# Talking through a nanobody for an SCP2 domain-containing protein

Our target is an SCP2 domain-containing protein from Mycobacteriaceae: MSVFKSEDEVNQIFGTFLREITSDPALGPKFLASNTSFKICFTDPEANLFVDATKDPVEVEVGDTAATSDADVELMMTADDGHKFWLGDMNLMGALARRKIKPKGEVTKLVGLLPTLQQAYGVYRQHAINGGLPVG

The binder is a nanobody, numbered straight along the chain: QVQLQESGGGLVQPGGSLRLSCAASGSFFRILAMGWYRQDPGKGRELVALIVSDGGTAYAGSVKGRFTISRDNAKNTVYLEMSSLKPEDTAVYYCNAFVEDRDGELRLFWGQGTQVTVSS

Predicted complex (target, then binder):
Amino acid sequence: MSVFKSEDEVNQIFGTFLREITSDPALGPKFLASNTSFKICFTDPEANLFVDATKDPVEVEVGDTAATSDADVELMMTADDGHKFWLGDMNLMGALARRKIKPKGEVTKLVGLLPTLQQAYGVYRQHAINGGLPVG
Amino acid sequence: QVQLQESGGGLVQPGGSLRLSCAASGSFFRILAMGWYRQDPGKGRELVALIVSDGGTAYAGSVKGRFTISRDNAKNTVYLEMSSLKPEDTAVYYCNAFVEDRDGELRLFWGQGTQVTVSS
Repeated sequence: MSVFKSEDEVNQIFGTFLREITSDPALGPKFLASNTSFKICFTDPEANLFVDATKDPVEVEVGDTAATSDADVELMMTADDGHKFWLGDMNLMGALARRKIKPKGEVTKLVGLLPTLQQAYGVYRQHAINGGLPVG
Repeated sequence: QVQLQESGGGLVQPGGSLRLSCAASGSFFRILAMGWYRQDPGKGRELVALIVSDGGTAYAGSVKGRFTISRDNAKNTVYLEMSSLKPEDTAVYYCNAFVEDRDGELRLFWGQGTQVTVSS
């Protein structure tokens, strides 16, 4: 069963969430310290998000702007898998090794952010609850 | 291609301390992260502590403040200092390592596990 009904829902949930954590006083500086840009290419539904932490403040784009962006790290996954990851229900390193999440580019930058990403799982859970999404 | 050797488990009384070690050996380009996980019977492995290549760490909430992960890069070894141990810390503890091999492929390797038992 698909978690998301549309690209618009993906963009709203993930876009709002990513803007919150990248501007958070505790987490934002850790994103900026990475000096890295990320593109997330979802399938089922197709949706693209772009996070540019080479810029201060961190830039977050969705939709066509994100789809045409070039990033230091690109990740391909289903939208359901993105949901599971941000709920803390997926081991990212295992998913990368099995190519369930397909990386391109500077993957070491993504791995270096894992401690920061883990601190955001609770924030995502709240966004998912508020959006009426299943949270397990 | 990569072998992980855990050591340091055992039986300890509540409030006690243990130090787990995990040494990585074999063929790889670099280690991107190492971590400790634990498993209760009938459940999946849950993260206890993680250390990434730039030195960043993460901990499960239930162990934060009691456990400390550290590494010795020269020995490709990660340590878990466990203090103020509780009976609920009883589990098999597994080390893992996320590596880039010499062909550029990403691999995840697990140790065989070491038993930690906290009991009076």

Both the structures and the changes in binding I describe here are computed; nobody has measured them.

## A58N/R107Y

We begin with two substitutions. Binder residue A58, in CDR2, rests against the target's P115. Binder residue R107, in CDR3, only grazes the target's A97. Alanine becomes asparagine, and arginine becomes tyrosine.

In terms of binding the target, A58N/R107Y presumably makes the binder superior to the running best, which here is the starting design. N58 stays against P115 and adds a hydrogen bond to the target's Q118, while Y107 still only grazes A97. The extra polar contact may contribute, since asparagine can hydrogen-bond through its side chain and alanine cannot. The two changes came together, though, so neither earns the credit alone. Both are carried forward.

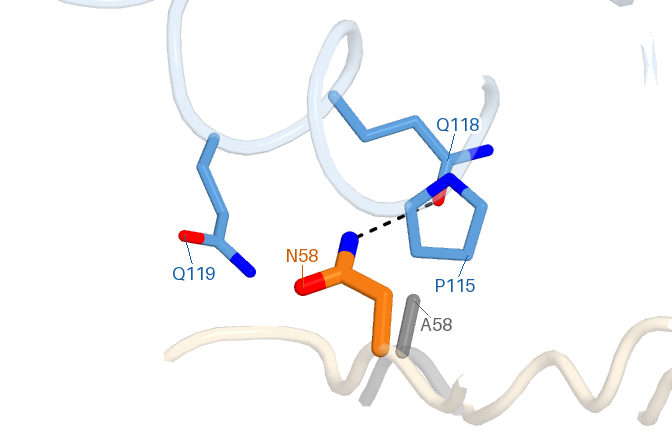
Close-up of A58N, with the old side chain in gray, the new one in orange and target residues P115, Q118 and Q119 in blue. These views use one predicted model apiece and draw its polar contacts as dashes; the text follows the consensus of the predictions, so the two can differ.

## V52S/T57N

Staying in CDR2, binder residue V52 sits against the target's V111 and P115, and T57 lightly brushes P115. Valine becomes serine, threonine becomes asparagine.

With V52S/T57N in place, binding is predicted to fall, and by a wide margin. S52 keeps only a faint touch on the target's G112, and N57 has no lasting contact. The binder shifts: its framework residues Y37 and L47 pick up new contacts with M93, L114 and P115, but L32 lets go of V111, L50 lets go of L114, and Y37 loses its hydrogen bond to N91. A likely reason is that serine is smaller and more polar than valine, a poor match for V111 and P115. The running best stands.

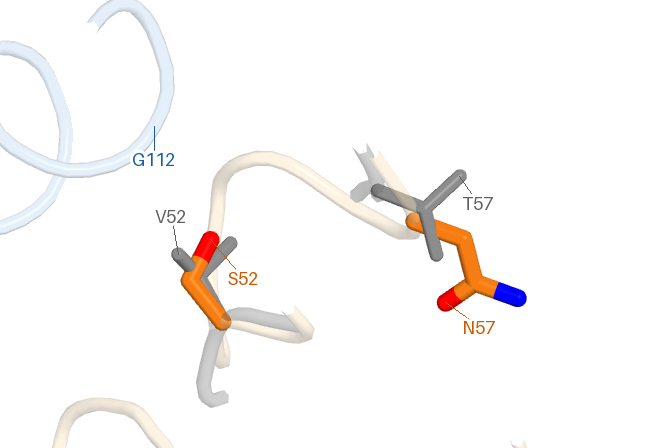
Close-up of V52S/T57N near target residue G112, with the old binder laid onto the new pose.

## L50W/G56I

Binder residue L50 nestles among the target's M93, L114 and P115. Nearby, G56 just brushes P115. This design puts tryptophan at 50 and isoleucine at 56, so both side chains grow.

As a variant of the running best, L50W/G56I is predicted to be a much weaker binder of the target. The model no longer settles on a way for the two proteins to sit together, so there are no new contacts to read. Added bulk may be the trouble, at either position or both. Neither substitution is kept.

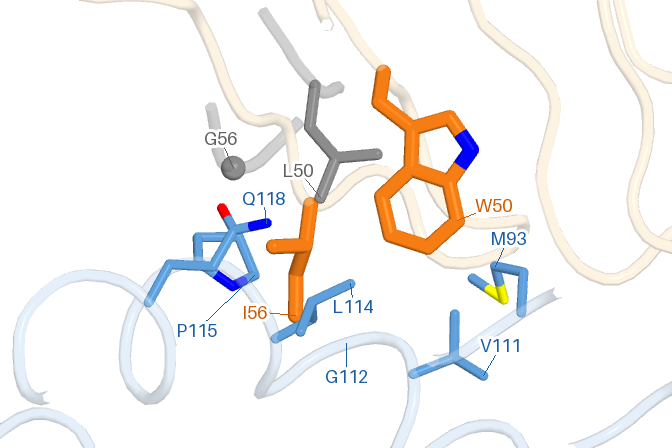
Close-up of L50W/G56I with target residues M93, V111, G112, L114, P115 and Q118.

## L106Y/L108F

Now to CDR3, where two binder leucines reach different parts of the target: L106 lies against V107, and L108 against M93. Both are exchanged for aromatic residues, tyrosine at 106 and phenylalanine at 108.

In terms of binding the target, L106Y/L108F presumably makes the binder far inferior to the running best. No dependable arrangement of the complex emerges, so we cannot say where the rings would go. Both are larger and stiffer than leucine, which may not suit these spots, but the pair doesn't tell us which one matters more. The leucines stay.

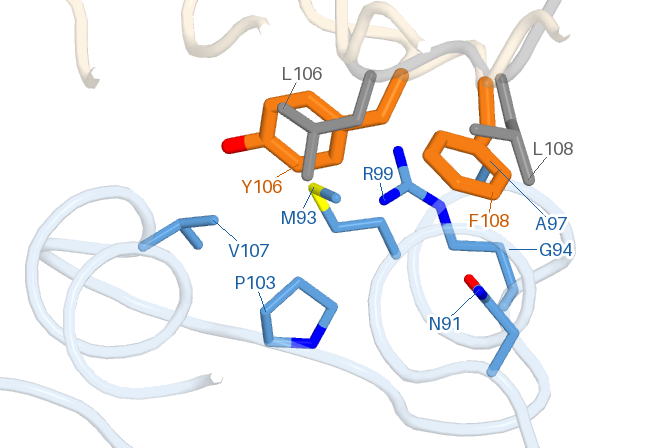
Close-up of L106Y/L108F with target residues N91, M93, G94, A97, R99, P103 and V107.

## L32V/T57A

Here the substitutions are conservative. Binder residue L32, in CDR1, rests against the target's V111, and T57, in CDR2, brushes P115. Leucine is trimmed to valine, threonine to alanine.

With L32V/T57A in place, binding is expected to fall sharply. Once more the computed complex is too uncertain to give contacts. Valine is still greasy but shorter than leucine, so it may fill the space beside V111 less well. That is a modest change for so large a predicted loss, and T57A may share the blame. The running best is unchanged.

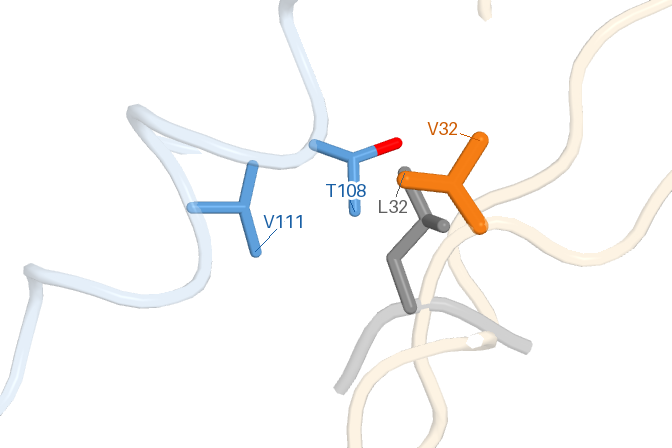
Close-up of L32V with target residues T108 and V111.

## L50N/V52L

We return to two neighbors in CDR2. L50 touches the target's M93, L114 and P115; V52 touches V111 and P115. This time 50 becomes asparagine, and 52 becomes the slightly larger leucine.

As a variant of the running best, L50N/V52L is modelled as a far weaker binder of the target. The prediction offers no trustworthy placement of the binder. Asparagine is polar, and the side chains around position 50 are mostly nonpolar, so L50N is a plausible culprit. V52L keeps the greasy character but adds size, and we can't clear it either. Both are dropped.

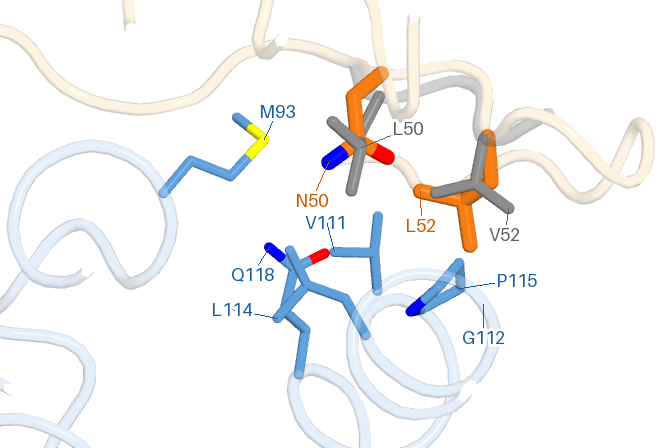
Close-up of L50N/V52L with target residues M93, V111, G112, L114, P115 and Q118, the variant laid onto the earlier design's pose.

## D54I/N58F

Binder residue D54 lightly meets the target's G112. N58, carried forward from A58N, sits against P115 and hydrogen-bonds to Q118. Aspartate becomes isoleucine, and asparagine becomes phenylalanine.

In terms of binding the target, D54I/N58F presumably makes the binder much inferior to the running best. The binder is placed differently: I54 now lies against the target's R99, and F58 against P103 and V107. So both new side chains find partners, just not the old ones. Phenylalanine cannot replace asparagine's side-chain hydrogen bond, which may help explain the move. The running best keeps D54 and N58.

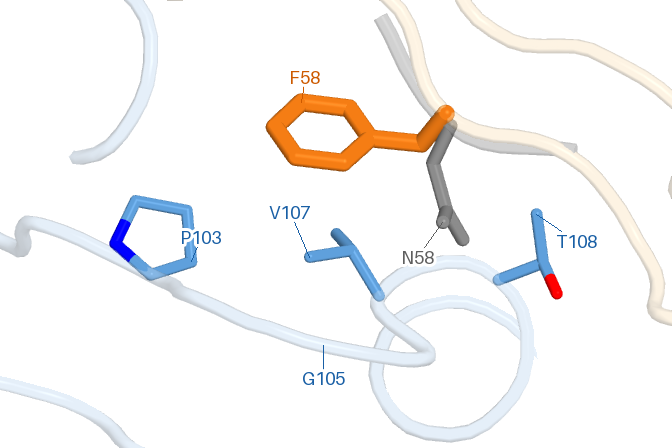
Close-up of N58F with target residues P103, G105, V107 and T108, the old binder laid onto the new pose.

## V52T/G56E

Binder residue V52, against the target's V111 and P115, becomes threonine, which is nearly the same size but carries a hydroxyl. G56, brushing P115, becomes glutamate.

With V52T/G56E in place, binding is predicted to fall steeply. E56 does form a salt bridge with the target's K109, yet T52 is left with only light touches on T108 and G112. The binder shifts, L32 and L50 lose V111 and L114, and N58 loses its hydrogen bond to Q118. New contacts from Y37 and L47 don't appear to make up for this. Threonine's added polarity may fit poorly beside V111 and P115. Neither change goes forward.

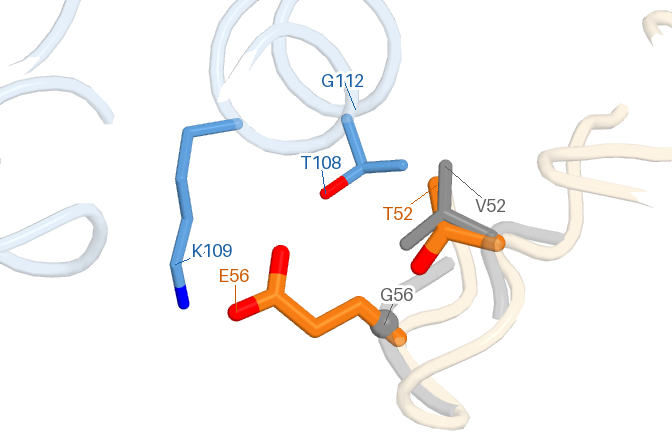
Close-up of V52T/G56E with target residues T108, K109 and G112, the old binder laid onto the new pose.

## N58M/F98M

Two methionines this time. One replaces N58, with its contact to the target's P115 and its hydrogen bond to Q118. The other replaces F98, a CDR3 residue of the binder set among the target's M93, L96 and V111.

As a variant of the running best, N58M/F98M is predicted to be a far weaker binder of the target. The modelled complex is not reliable enough to show where the methionines land. Methionine offers neither asparagine's amide nor phenylalanine's ring, so either loss could matter. N58 and F98 remain.

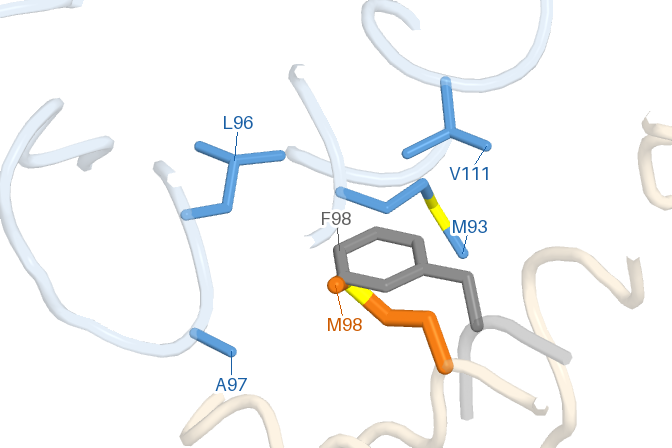
Close-up of F98M with target residues M93, L96, A97 and V111.

## N96R/L106Y

Binder residue N96, at the base of CDR3, lightly touches the target's N91 and M93. It becomes arginine. L106, against V107, becomes tyrosine, as in an earlier design but now with a different companion.

In terms of binding the target, N96R/L106Y presumably makes the binder far inferior to the running best. Y106 keeps V107 and gains P103, and R30 gains contact with T108. But R96 holds nothing steadily, Y37 loses its hydrogen bond to N91, and L50 loses L114. The large, charged arginine may be hard to fit near N91 and M93. Both positions revert.

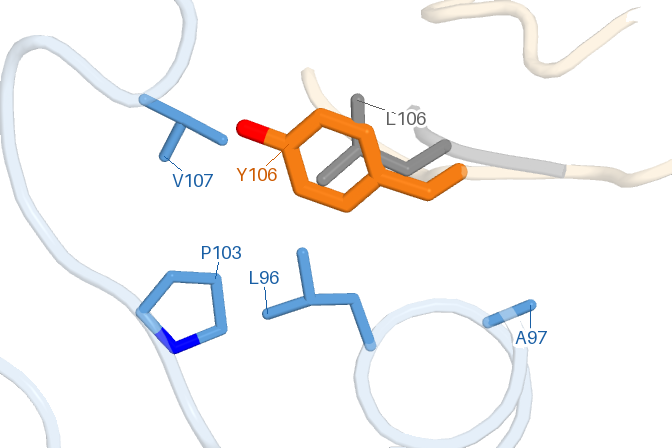
Close-up of L106Y with target residues L96, A97, P103 and V107.

## G56T/L108K

G56, brushing the target's P115, becomes threonine. L108, lying against M93, becomes lysine.

With G56T/L108K in place, binding is computed to drop by a large amount. The model finds no pose it can stand behind. A positive charge is a poor replacement for leucine beside methionine, which makes L108K a reasonable suspect, though G56T is not excluded. The running best holds.

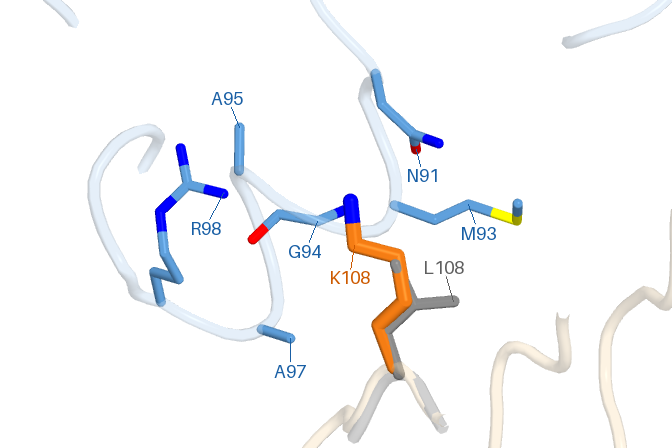
Close-up of L108K with target residues N91, M93, G94, A95, A97 and R98, the variant laid onto the earlier design's pose.

## N96L/F98M

Binder residue N96, with its light touches on the target's N91 and M93, becomes leucine. F98, among M93, L96 and V111, becomes methionine again.

As a variant of the running best, N96L/F98M is expected to be a much weaker binder of the target. The placement is again too doubtful to read contacts from. Methionine lacks phenylalanine's flat ring, while leucine lacks asparagine's polar group, and the pair doesn't separate the two effects. Neither is adopted.

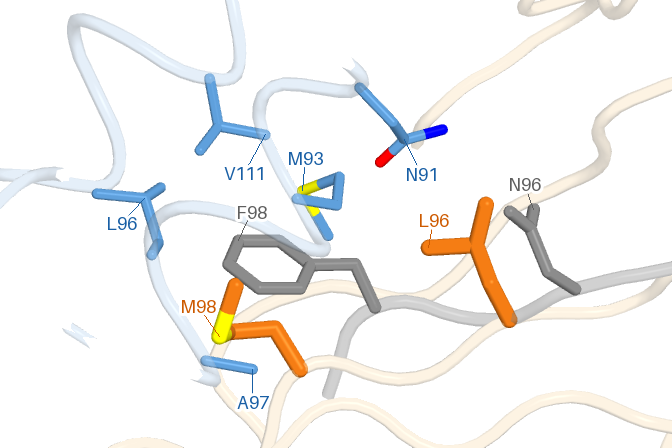
Close-up of N96L/F98M with target residues N91, M93, L96, A97 and V111.

## D54L/Y107H

Binder residue D54 barely meets the target's G112, and Y107, carried forward from R107Y, barely meets A97. Aspartate becomes leucine, tyrosine becomes histidine.

In terms of binding the target, D54L/Y107H presumably makes the binder superior to the running best. The contacts hardly change: L54 lightly touches T108 as well as G112, and H107 still only grazes A97. They don't really explain the gain. One possibility is that removing aspartate's charge, which had no partner on the target, helps a little. Both substitutions are carried forward.

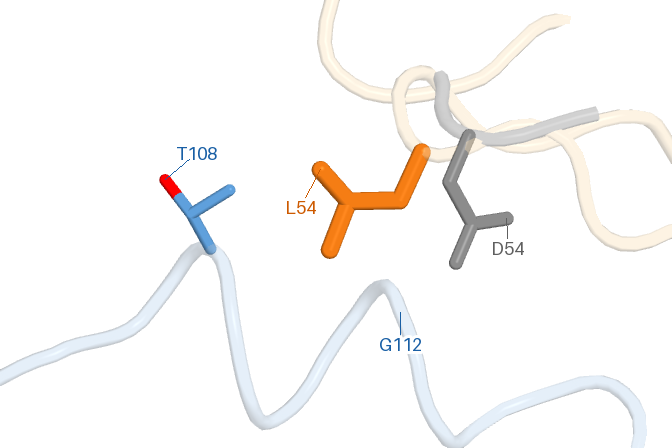
Close-up of D54L with target residues T108 and G112.

## V52M/L108S

In the updated running best, binder residue V52 sits against the target's V111, G112 and P115, and L108 against M93 and G94. Valine becomes methionine, leucine becomes serine.

With V52M/L108S in place, binding is predicted to fall heavily. The binder takes up a different pose, with M52 against the target's L96 and S108 touching nothing steadily. Serine is too small and polar to stand in for leucine, and methionine is longer than valine, so either may contribute. Both are set aside.

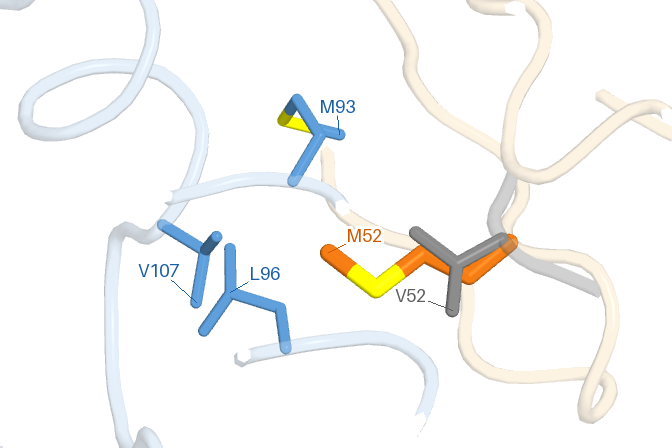
Close-up of V52M with target residues M93, L96 and V107, the old binder laid onto the new pose.

## T57E/N58H

Two CDR2 neighbors change here. T57 brushes the target's P115 and becomes glutamate. N58, with P115 and its hydrogen bond to Q118, becomes histidine.

As a variant of the running best, T57E/N58H is predicted to be a weaker binder of the target. H58 looks busy: it touches G112 and P115 and hydrogen-bonds to the backbone of G112. L47 also gains L114 and P115, and its own backbone hydrogen-bonds to Q118. Against that, R30 loses its hydrogen bond to T108, L32 loses V111, L50 loses L114, and E57 finds no steady partner. Histidine is bulkier than asparagine, which may disturb its neighbors. Neither change is kept.

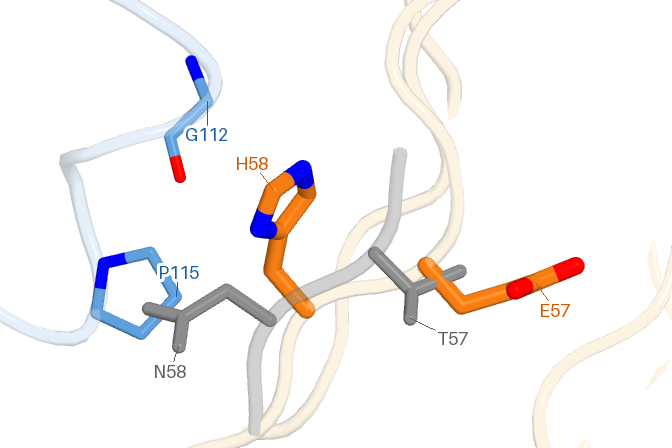
Close-up of T57E/N58H with target residues G112 and P115, the old binder laid onto the new pose.

## Where the running best ends up

The overall best is the design from D54L/Y107H. Relative to the start it carries A58N, D54L and R107H, and it is predicted to bind far better: QVQLQESGGGLVQPGGSLRLSCAASGSFFRILAMGWYRQDPGKGRELVALIVSLGGTNYAGSVKGRFTISRDNAKNTVYLEMSSLKPEDTAVYYCNAFVEDRDGELHLFWGQGTQVTVSS

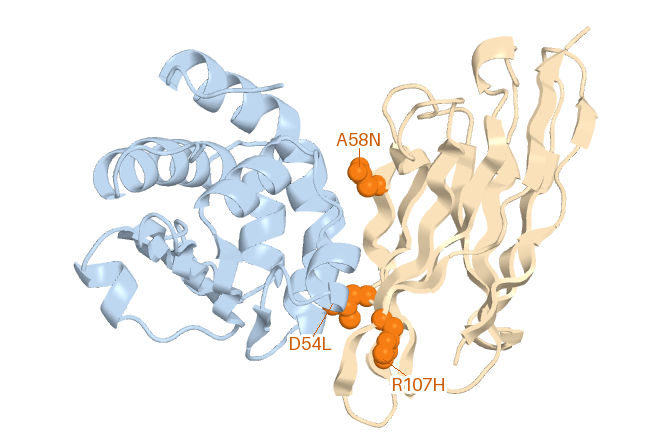
The whole final complex, target in pale blue and binder in pale orange, with the side chains that differ from the start shown as orange spheres.

## What this target wants from a binder

The predictions favor a greasy core on the binder: L32, L50 and V52 from the first two loops, F98, L106 and L108 from CDR3. Together they cover the target's M93, L96, V107, V111, L114 and P115. Every replacement tried at these positions, whether larger, smaller or more polar, came with a large predicted loss. Each was tested alongside another change, so the safe lesson is to keep these residues, not that each is proven essential.

Around that core, the predictions favor a few polar contacts. N58 is the one to keep: it pairs with Q118 while resting on P115, and phenylalanine, methionine and histidine all appeared in weaker designs. R30 with T108, and E105 with the target's R99, also look worth preserving, though neither was varied.

At the edges, position 54 seems to accept leucine, and position 107 histidine, though they were tried together. Isoleucine at 54 appeared only beside N58F, so it remains unjudged. Changes at N96, G56 and T57 are best avoided for now, since every design carrying one was predicted to be weaker. And a new contact, even a salt bridge like that of E56 with K109, is a poor trade if the core slips out of place.